# Designing a nanobody against ribosome modulation factor

The target is ribosome modulation factor from Pseudomonadaceae: MTHSEKDQHWSLESLTKAYQQGYMAGLAGHSSQTQPFDASVPAAAWEAGWVDGEGQRRLSEEKLNRTPAADNPSANRKRA

The starting nanobody, numbered sequentially along its chain: QVQLVESGGGSVQAGGSLRLSCAASGSTDGILATGWYRQAPGKQRELVAAIFRIGGKYYADFVKGRFTISRDNAKNTVYLQMNSLKPEDTAVYYCKALLRDERNPDKTYSYWGQGTQVTVSS

In silico complex, binder last:
């Protein structure tokens, strides 16, 4: 075939996979420098996912670390 | 099941604008990504833009900031704002949604809209 290049057309499926890989890396706390793609298009999808996964990681850590003591809400000690 | 209904296509002069809509109905909570493709006569269908569930976006190089993808979660609708249209943007535009299989999260499946014609005249 005269069209010898492998298809470099980026599909919704392939970009979603790159995005999801980035999301999982960000959620796990890995450096964004672990981005595995040579081509710029899937690299950008991975990086977008990484940002979103890091954000979710921070939200999940805040829920687990949600303690009123750090905010000093002492409303219940009015009995004195 | 998800159904996708596209609207907003039509004819416009070069330099003009159109806004395409892709309204999703059915079991839409599982949508991982929504994308717009286009296919001009004699050409392969190509991805134009995508929006991922959490909000990340992708744009093909040929749009060069002329198109903007966005989502209205309350209406389950994804939009493609198309500005500075050129005759080479003439194509049938298709919406595609990619979903995770609830029973097997490693699998995905997709639904396509019917396509909407965009014609840009010089």
């Amino acid at each position: 075939m005269t069209h010898s290049e492998k298809d470099q057309h980026w599909s919704l499926e392939s970009l979603t996979k790159a995005y999801q890989q980035g999301y999982m890396a960000g959620l796990a706390g890995h450096s964004s420098q672990t981005q595995p793609f040579d081509a710029s298009v899937p690299a950008a999808a991975w990086e977008a996912g990484w940002v979103d996964g890091e954000g979710q990681r921070r939200l999940s850590e805040e829920k687990l670390n949600r303690t009123p003591a750090a905010d000093n809400p002492s409303a219940n000690r009015k009995r004195a | 099941q998800v159904q996708l209904v596209e609207s907003g296509g039509g004819s416009v002069q070069a330099g003009g604008s159109l806004r395409l809509s892709c309204a999703a109905s059915g079991s839409t909570d599982g949508i991982l990504a929504t994308g717009w493709y286009r296919q001009a006569p004699g050409k392969q269908r190509e991805l134009v833009a995508a929006i991922f569930r959490i909000g990340g976006k992708y744009y093909a190089d040929f749009v060069k900031g002329r198109f903007t993808i966005s989502r209205d979660n309350a209406k389950n609708t994804v939009y493609l704002q198309m500005n500075s249209l050129k005759p080479e943007d003439t194509a049938v535009y298709y919406c595609k949604a990619l979903l995770r299989d609830e029973r097997n999260p490693d699998k995905t499946y997709s639904y396509w809209g019917q396509g909407t014609q965009v014609t840009v005249s010089s």

All structures and outcomes here are computed, with each verdict resting on a predicted interface score and no assay.

## The CDR1 region

Problem: Each candidate is compared with the template, the best design so far. How does G35→Y in CDR1 fare?

Solution: It is far inferior by the score. G35 only grazes target L12, and tyrosine yields no reliable pose, probably because its ring has no room there.

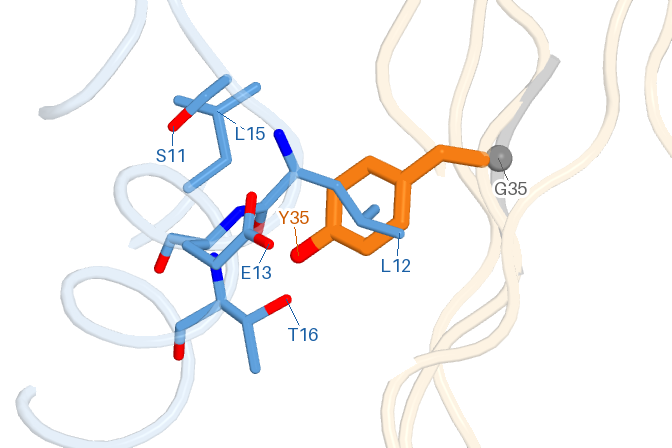
G35→Y is laid onto the earlier pose near target L12, L15 and T16, with the old side chain gray, the new orange and the target blue. Only one of the repeated predictions is pictured each time, with dashes for its possible hydrogen bonds; a bond that most other predictions lack is treated as absent in the text.

Problem: What does the neighboring mutation T34→V do?

Solution: The score is about level, so the template stays. Both residues merely brush target L12, suggesting that threonine's hydroxyl matters little.

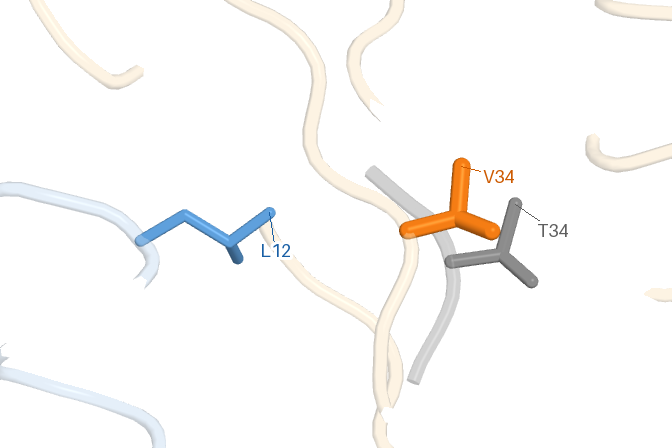
T34→V is shown beside target L12.

## CDR3 and the target's first helix

Problem: How does L98→R in CDR3 compare?

Solution: This candidate is inferior. Leucine rests against target L12, E13 and T16, whereas arginine leaves the pose uncertain. Despite the nearby glutamate, the site seems to prefer compact nonpolar packing.

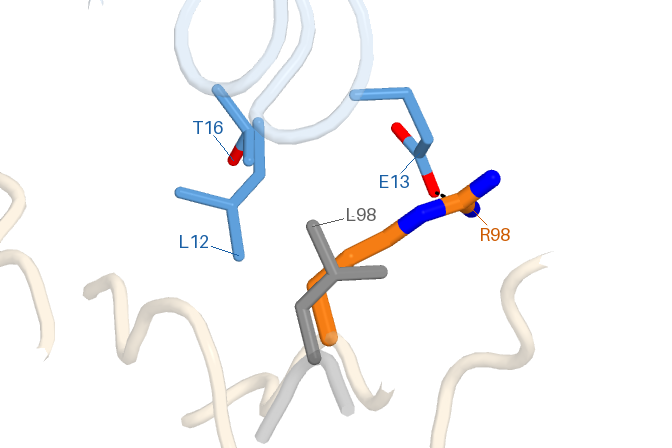
L98→R is shown with target L12, E13 and T16.

## CDR2 and the target's tyrosines

Problem: What follows from I54→F in CDR2?

Solution: The candidate is far superior by the score and becomes the template. Isoleucine lies against target Y23 and D52, while phenylalanine meets Y19 and Y23. Its broad ring plausibly suits this aromatic surface better.

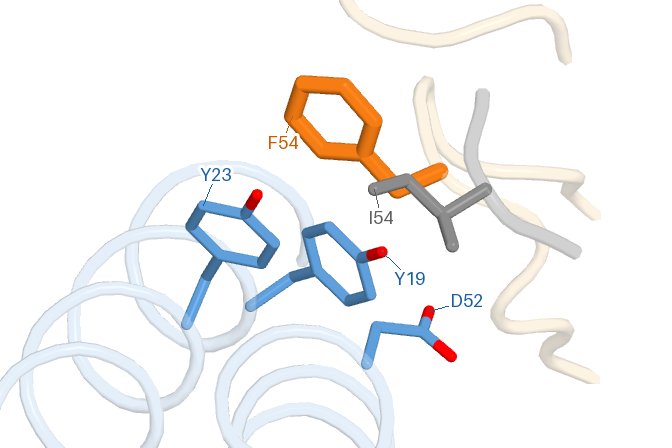
I54→F is shown with target Y19, Y23 and D52.

Problem: How does the opposite exchange, F52→I, fare in the same loop?

Solution: It proves far inferior. Isoleucine touches the same target residues, L15, T16 and Y19, but the hydrogen bond from the binder's G56 backbone to target D52 disappears. The flat ring may help seat the whole loop.

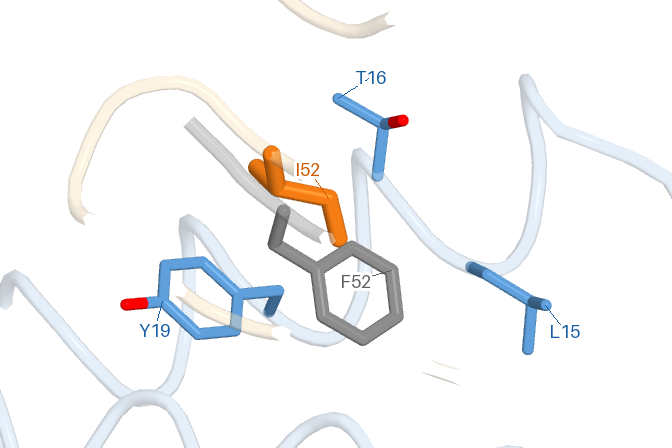
F52→I is shown against target L15, T16 and Y19.

Problem: And F52→G?

Solution: By the score, this too is far inferior. No dependable pose emerges, presumably because glycine has no side chain to cover target L15, T16 and Y19.

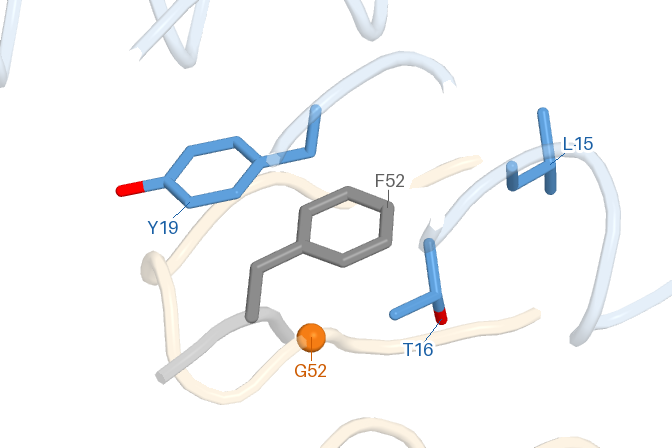
F52→G is shown with target L15, T16 and Y19.

## Around the edges of the interface

Problem: What does L99→F in CDR3 do?

Solution: It is superior, and the template now carries it alongside F54. Neither residue at 99 holds a steady target contact, but binder L32 now reaches target T16. The benefit may be indirect, through loop shape.

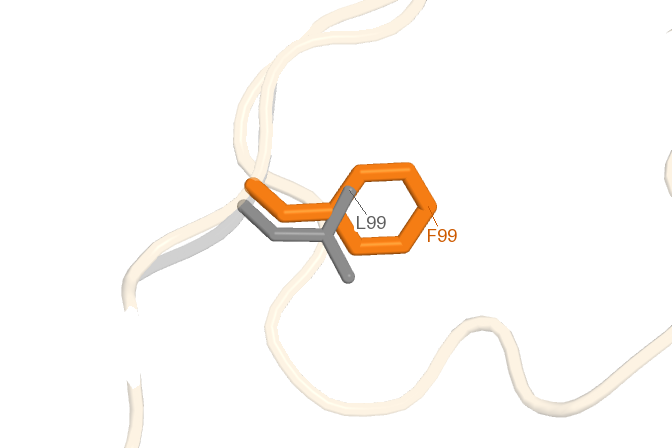
L99→F is shown with no target residue close enough to draw.

Problem: How does S110→G, further along CDR3, compare?

Solution: The score marks it inferior. Serine's faint contact with target E13 goes, as does binder L32's contact with target T16. Glycine's flexibility may loosen the loops.

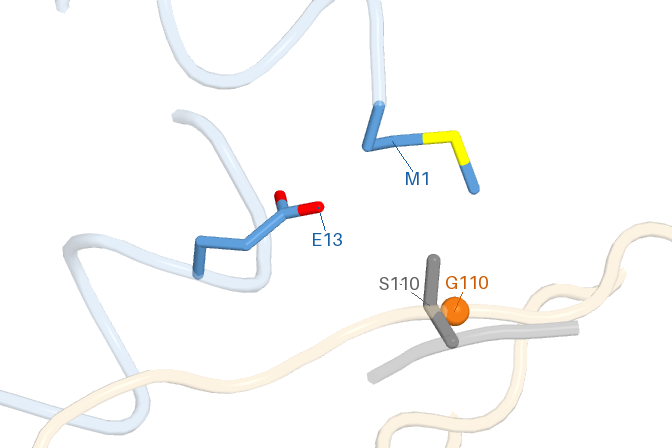
S110→G is shown with target M1 and E13.

Problem: What happens with K57→W in CDR2?

Solution: The result is far inferior. Lysine only skims target A48, and tryptophan makes no lasting contact. So small a contact change does not explain so large a drop.

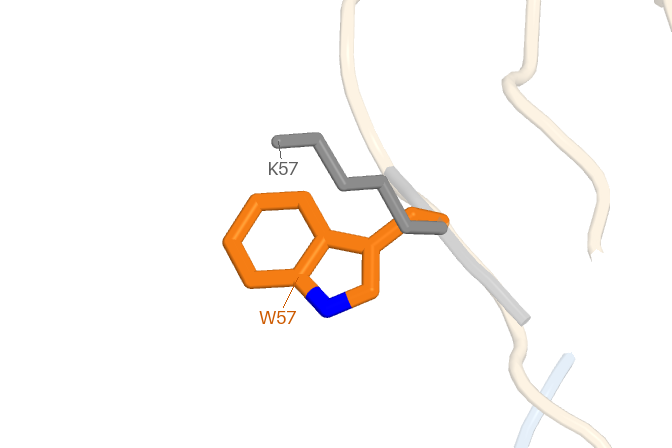
K57→W is shown with no target residue within drawing range.

## The base of CDR3

Problem: How does K96→Y fare?

Solution: It is inferior by the score. Lysine lies against target L12 and forms a salt bridge with E13. Tyrosine touches both and hydrogen-bonds to E13, while binder A33 loses contact with target T16. A neutral hydrogen bond appears a poor substitute for the charge pair.

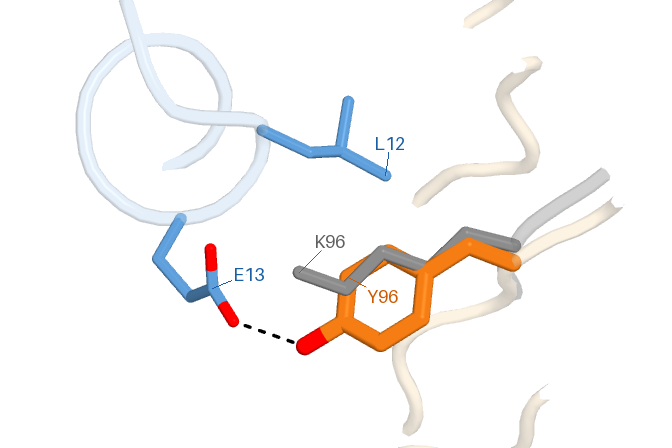
K96→Y is shown with target L12 and E13.

## CDR2 and the target's second helix

Problem: What comes of Y58→A in CDR2?

Solution: This candidate is superior and becomes the template, keeping F54 and F99. Tyrosine leans on target L15 and V41, whereas alanine sits against A45. Binder L47 gains target W10, binder F52 gains target A45, and binder D61 hydrogen-bonds to target S40, although binder A33 loses target T16. Removing the ring seems to let the surfaces settle closer.

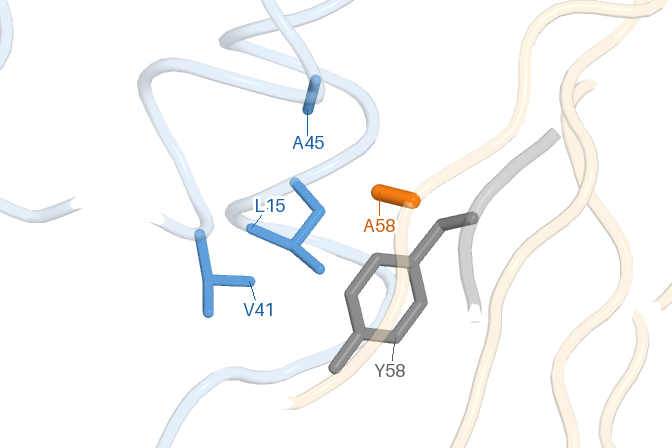
Y58→A is shown with target L15, V41 and A45.

Problem: How does F54→G compare?

Solution: It is far inferior by the score. In this template F54 rests on target Y23 and D52, while glycine scarcely reaches Y19 and D52. The order of phenylalanine, isoleucine, then glycine suggests that this site rewards a broad nonpolar side chain.

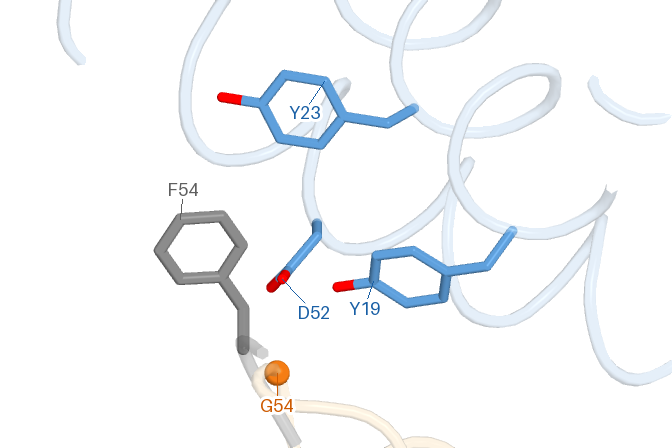
F54→G is shown with target Y19, Y23 and D52.

Problem: What does G56→E do in the same loop?

Solution: The candidate comes out far inferior. Glycine's backbone hydrogen bond to target D52 gives way to packing on A48. Binder F52 also loses target T16, and binder A58 loses target A45. Added bulk probably displaces the loop, and the negative charge may repel target D52.

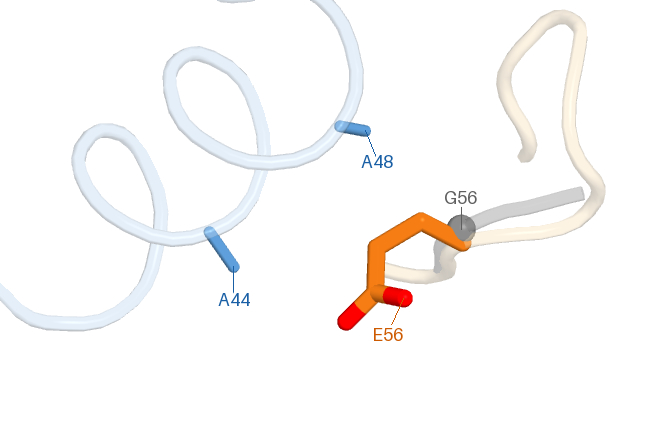
G56→E is shown near target A44 and A48, with the old binder laid onto the new pose.

Problem: How does A58→F fare?

Solution: By the score it is inferior. Phenylalanine trades target A45 for L15 and V41, the contacts tyrosine made. The gains of binder L47, F52 and D61 with target W10, A45 and S40 vanish. Since both rings trail alanine, bulk is a likelier obstacle than tyrosine's hydroxyl.

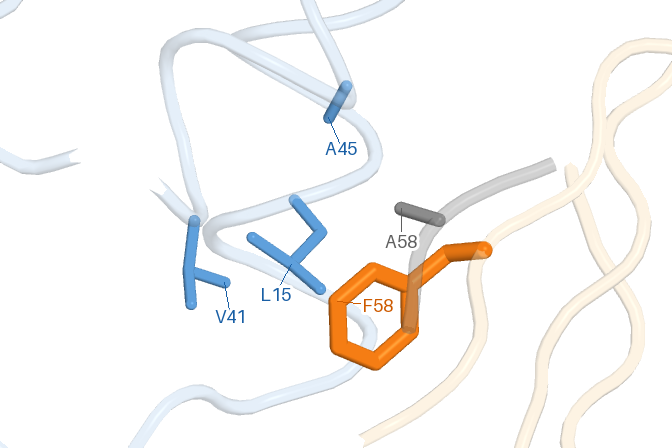
A58→F is shown with target L15, V41 and A45.

Problem: What follows from G55→P in CDR2?

Solution: It is far inferior. Glycine lightly touches target Y19 and D52, proline only D52, and binder L32 loses target T16. These modest changes explain little, but proline may forbid a backbone shape the loop needs.

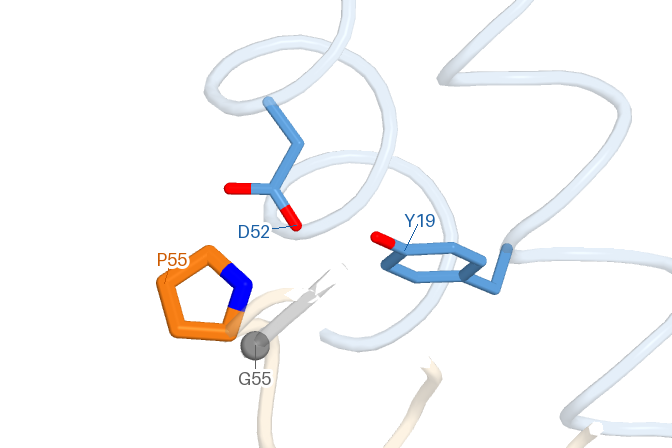
G55→P is shown with target Y19 and D52.

Problem: How does G56→R compare?

Solution: The score rates it inferior. Arginine lies against target Y19, A48 and D52, replacing the backbone hydrogen bond to D52 with a salt bridge. However, binder F54 loses target D52 and binder A58 loses target A45. The opposite charge may explain why arginine costs less than glutamate, yet either side chain seems to disturb the fit glycine allows.

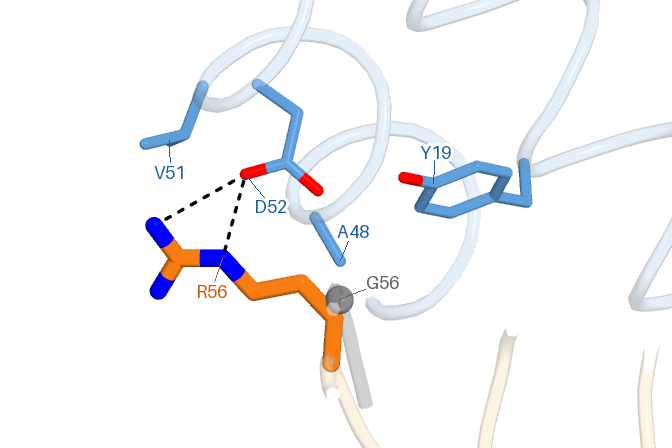
G56→R is shown with target Y19, A48, V51 and D52.

Problem: What does F52→H do?

Solution: This mutation is far inferior by the score. Phenylalanine spans target L15, T16, Y19 and A45, while histidine gives no trustworthy pose. Taken with isoleucine and glycine, this suggests that the site needs a ring that is both large and nonpolar.

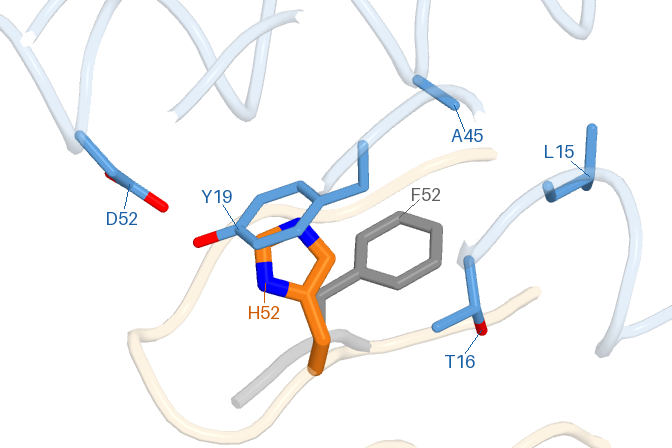
F52→H is laid onto the earlier pose near target L15, T16, Y19, A45 and D52.

## What this target wants from a binder

The best design carries I54→F, Y58→A and L99→F. It is far superior to the start by the score, and its predicted interface is confident.

Its sequence is: QVQLVESGGGSVQAGGSLRLSCAASGSTDGILATGWYRQAPGKQRELVAAIFRFGGKAYADFVKGRFTISRDNAKNTVYLQMNSLKPEDTAVYYCKALFRDERNPDKTYSYWGQGTQVTVSS

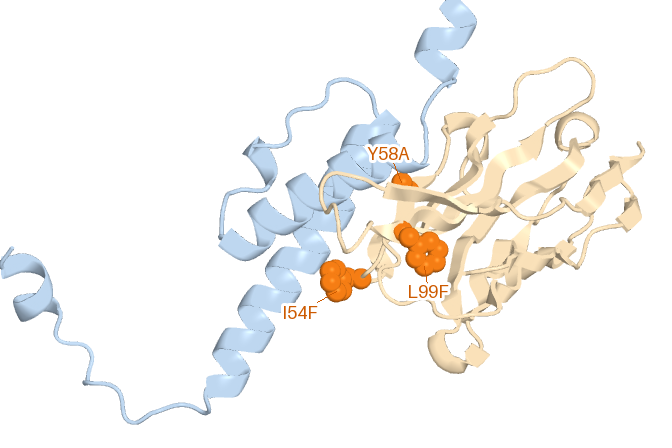
The whole final complex is shown with the target pale blue, the binder pale orange and the side chains that differ from the start as orange spheres.

The predictions favor nonpolar coverage of the target's first helix. Binder F52 covers target L15, T16 and Y19 and reaches A45, binder F54 meets target Y23 and D52, and binder L98 rests on target L12, E13 and T16. Phenylalanine is also favored at binder position 99, apparently indirectly.

Among polar contacts, the predictions favor binder K96's salt bridge to target E13 and binder G56's backbone hydrogen bond to target D52. Framework residues Y37, Q44 and D61 hydrogen-bond to the target's L12 backbone, H9 and S40 respectively, and framework L47 lies against target W10 and L15, though none of these four was mutated.

Elsewhere on the binder, the predictions favor staying small, with glycine at 35, 55 and 56 and alanine at 58. They disfavor rings at 35 and 58, proline at 55, either charge at 56, arginine at 98 and smaller side chains at 52 or 54. K57 and S110 are also best kept on this evidence, even though they make little direct contact.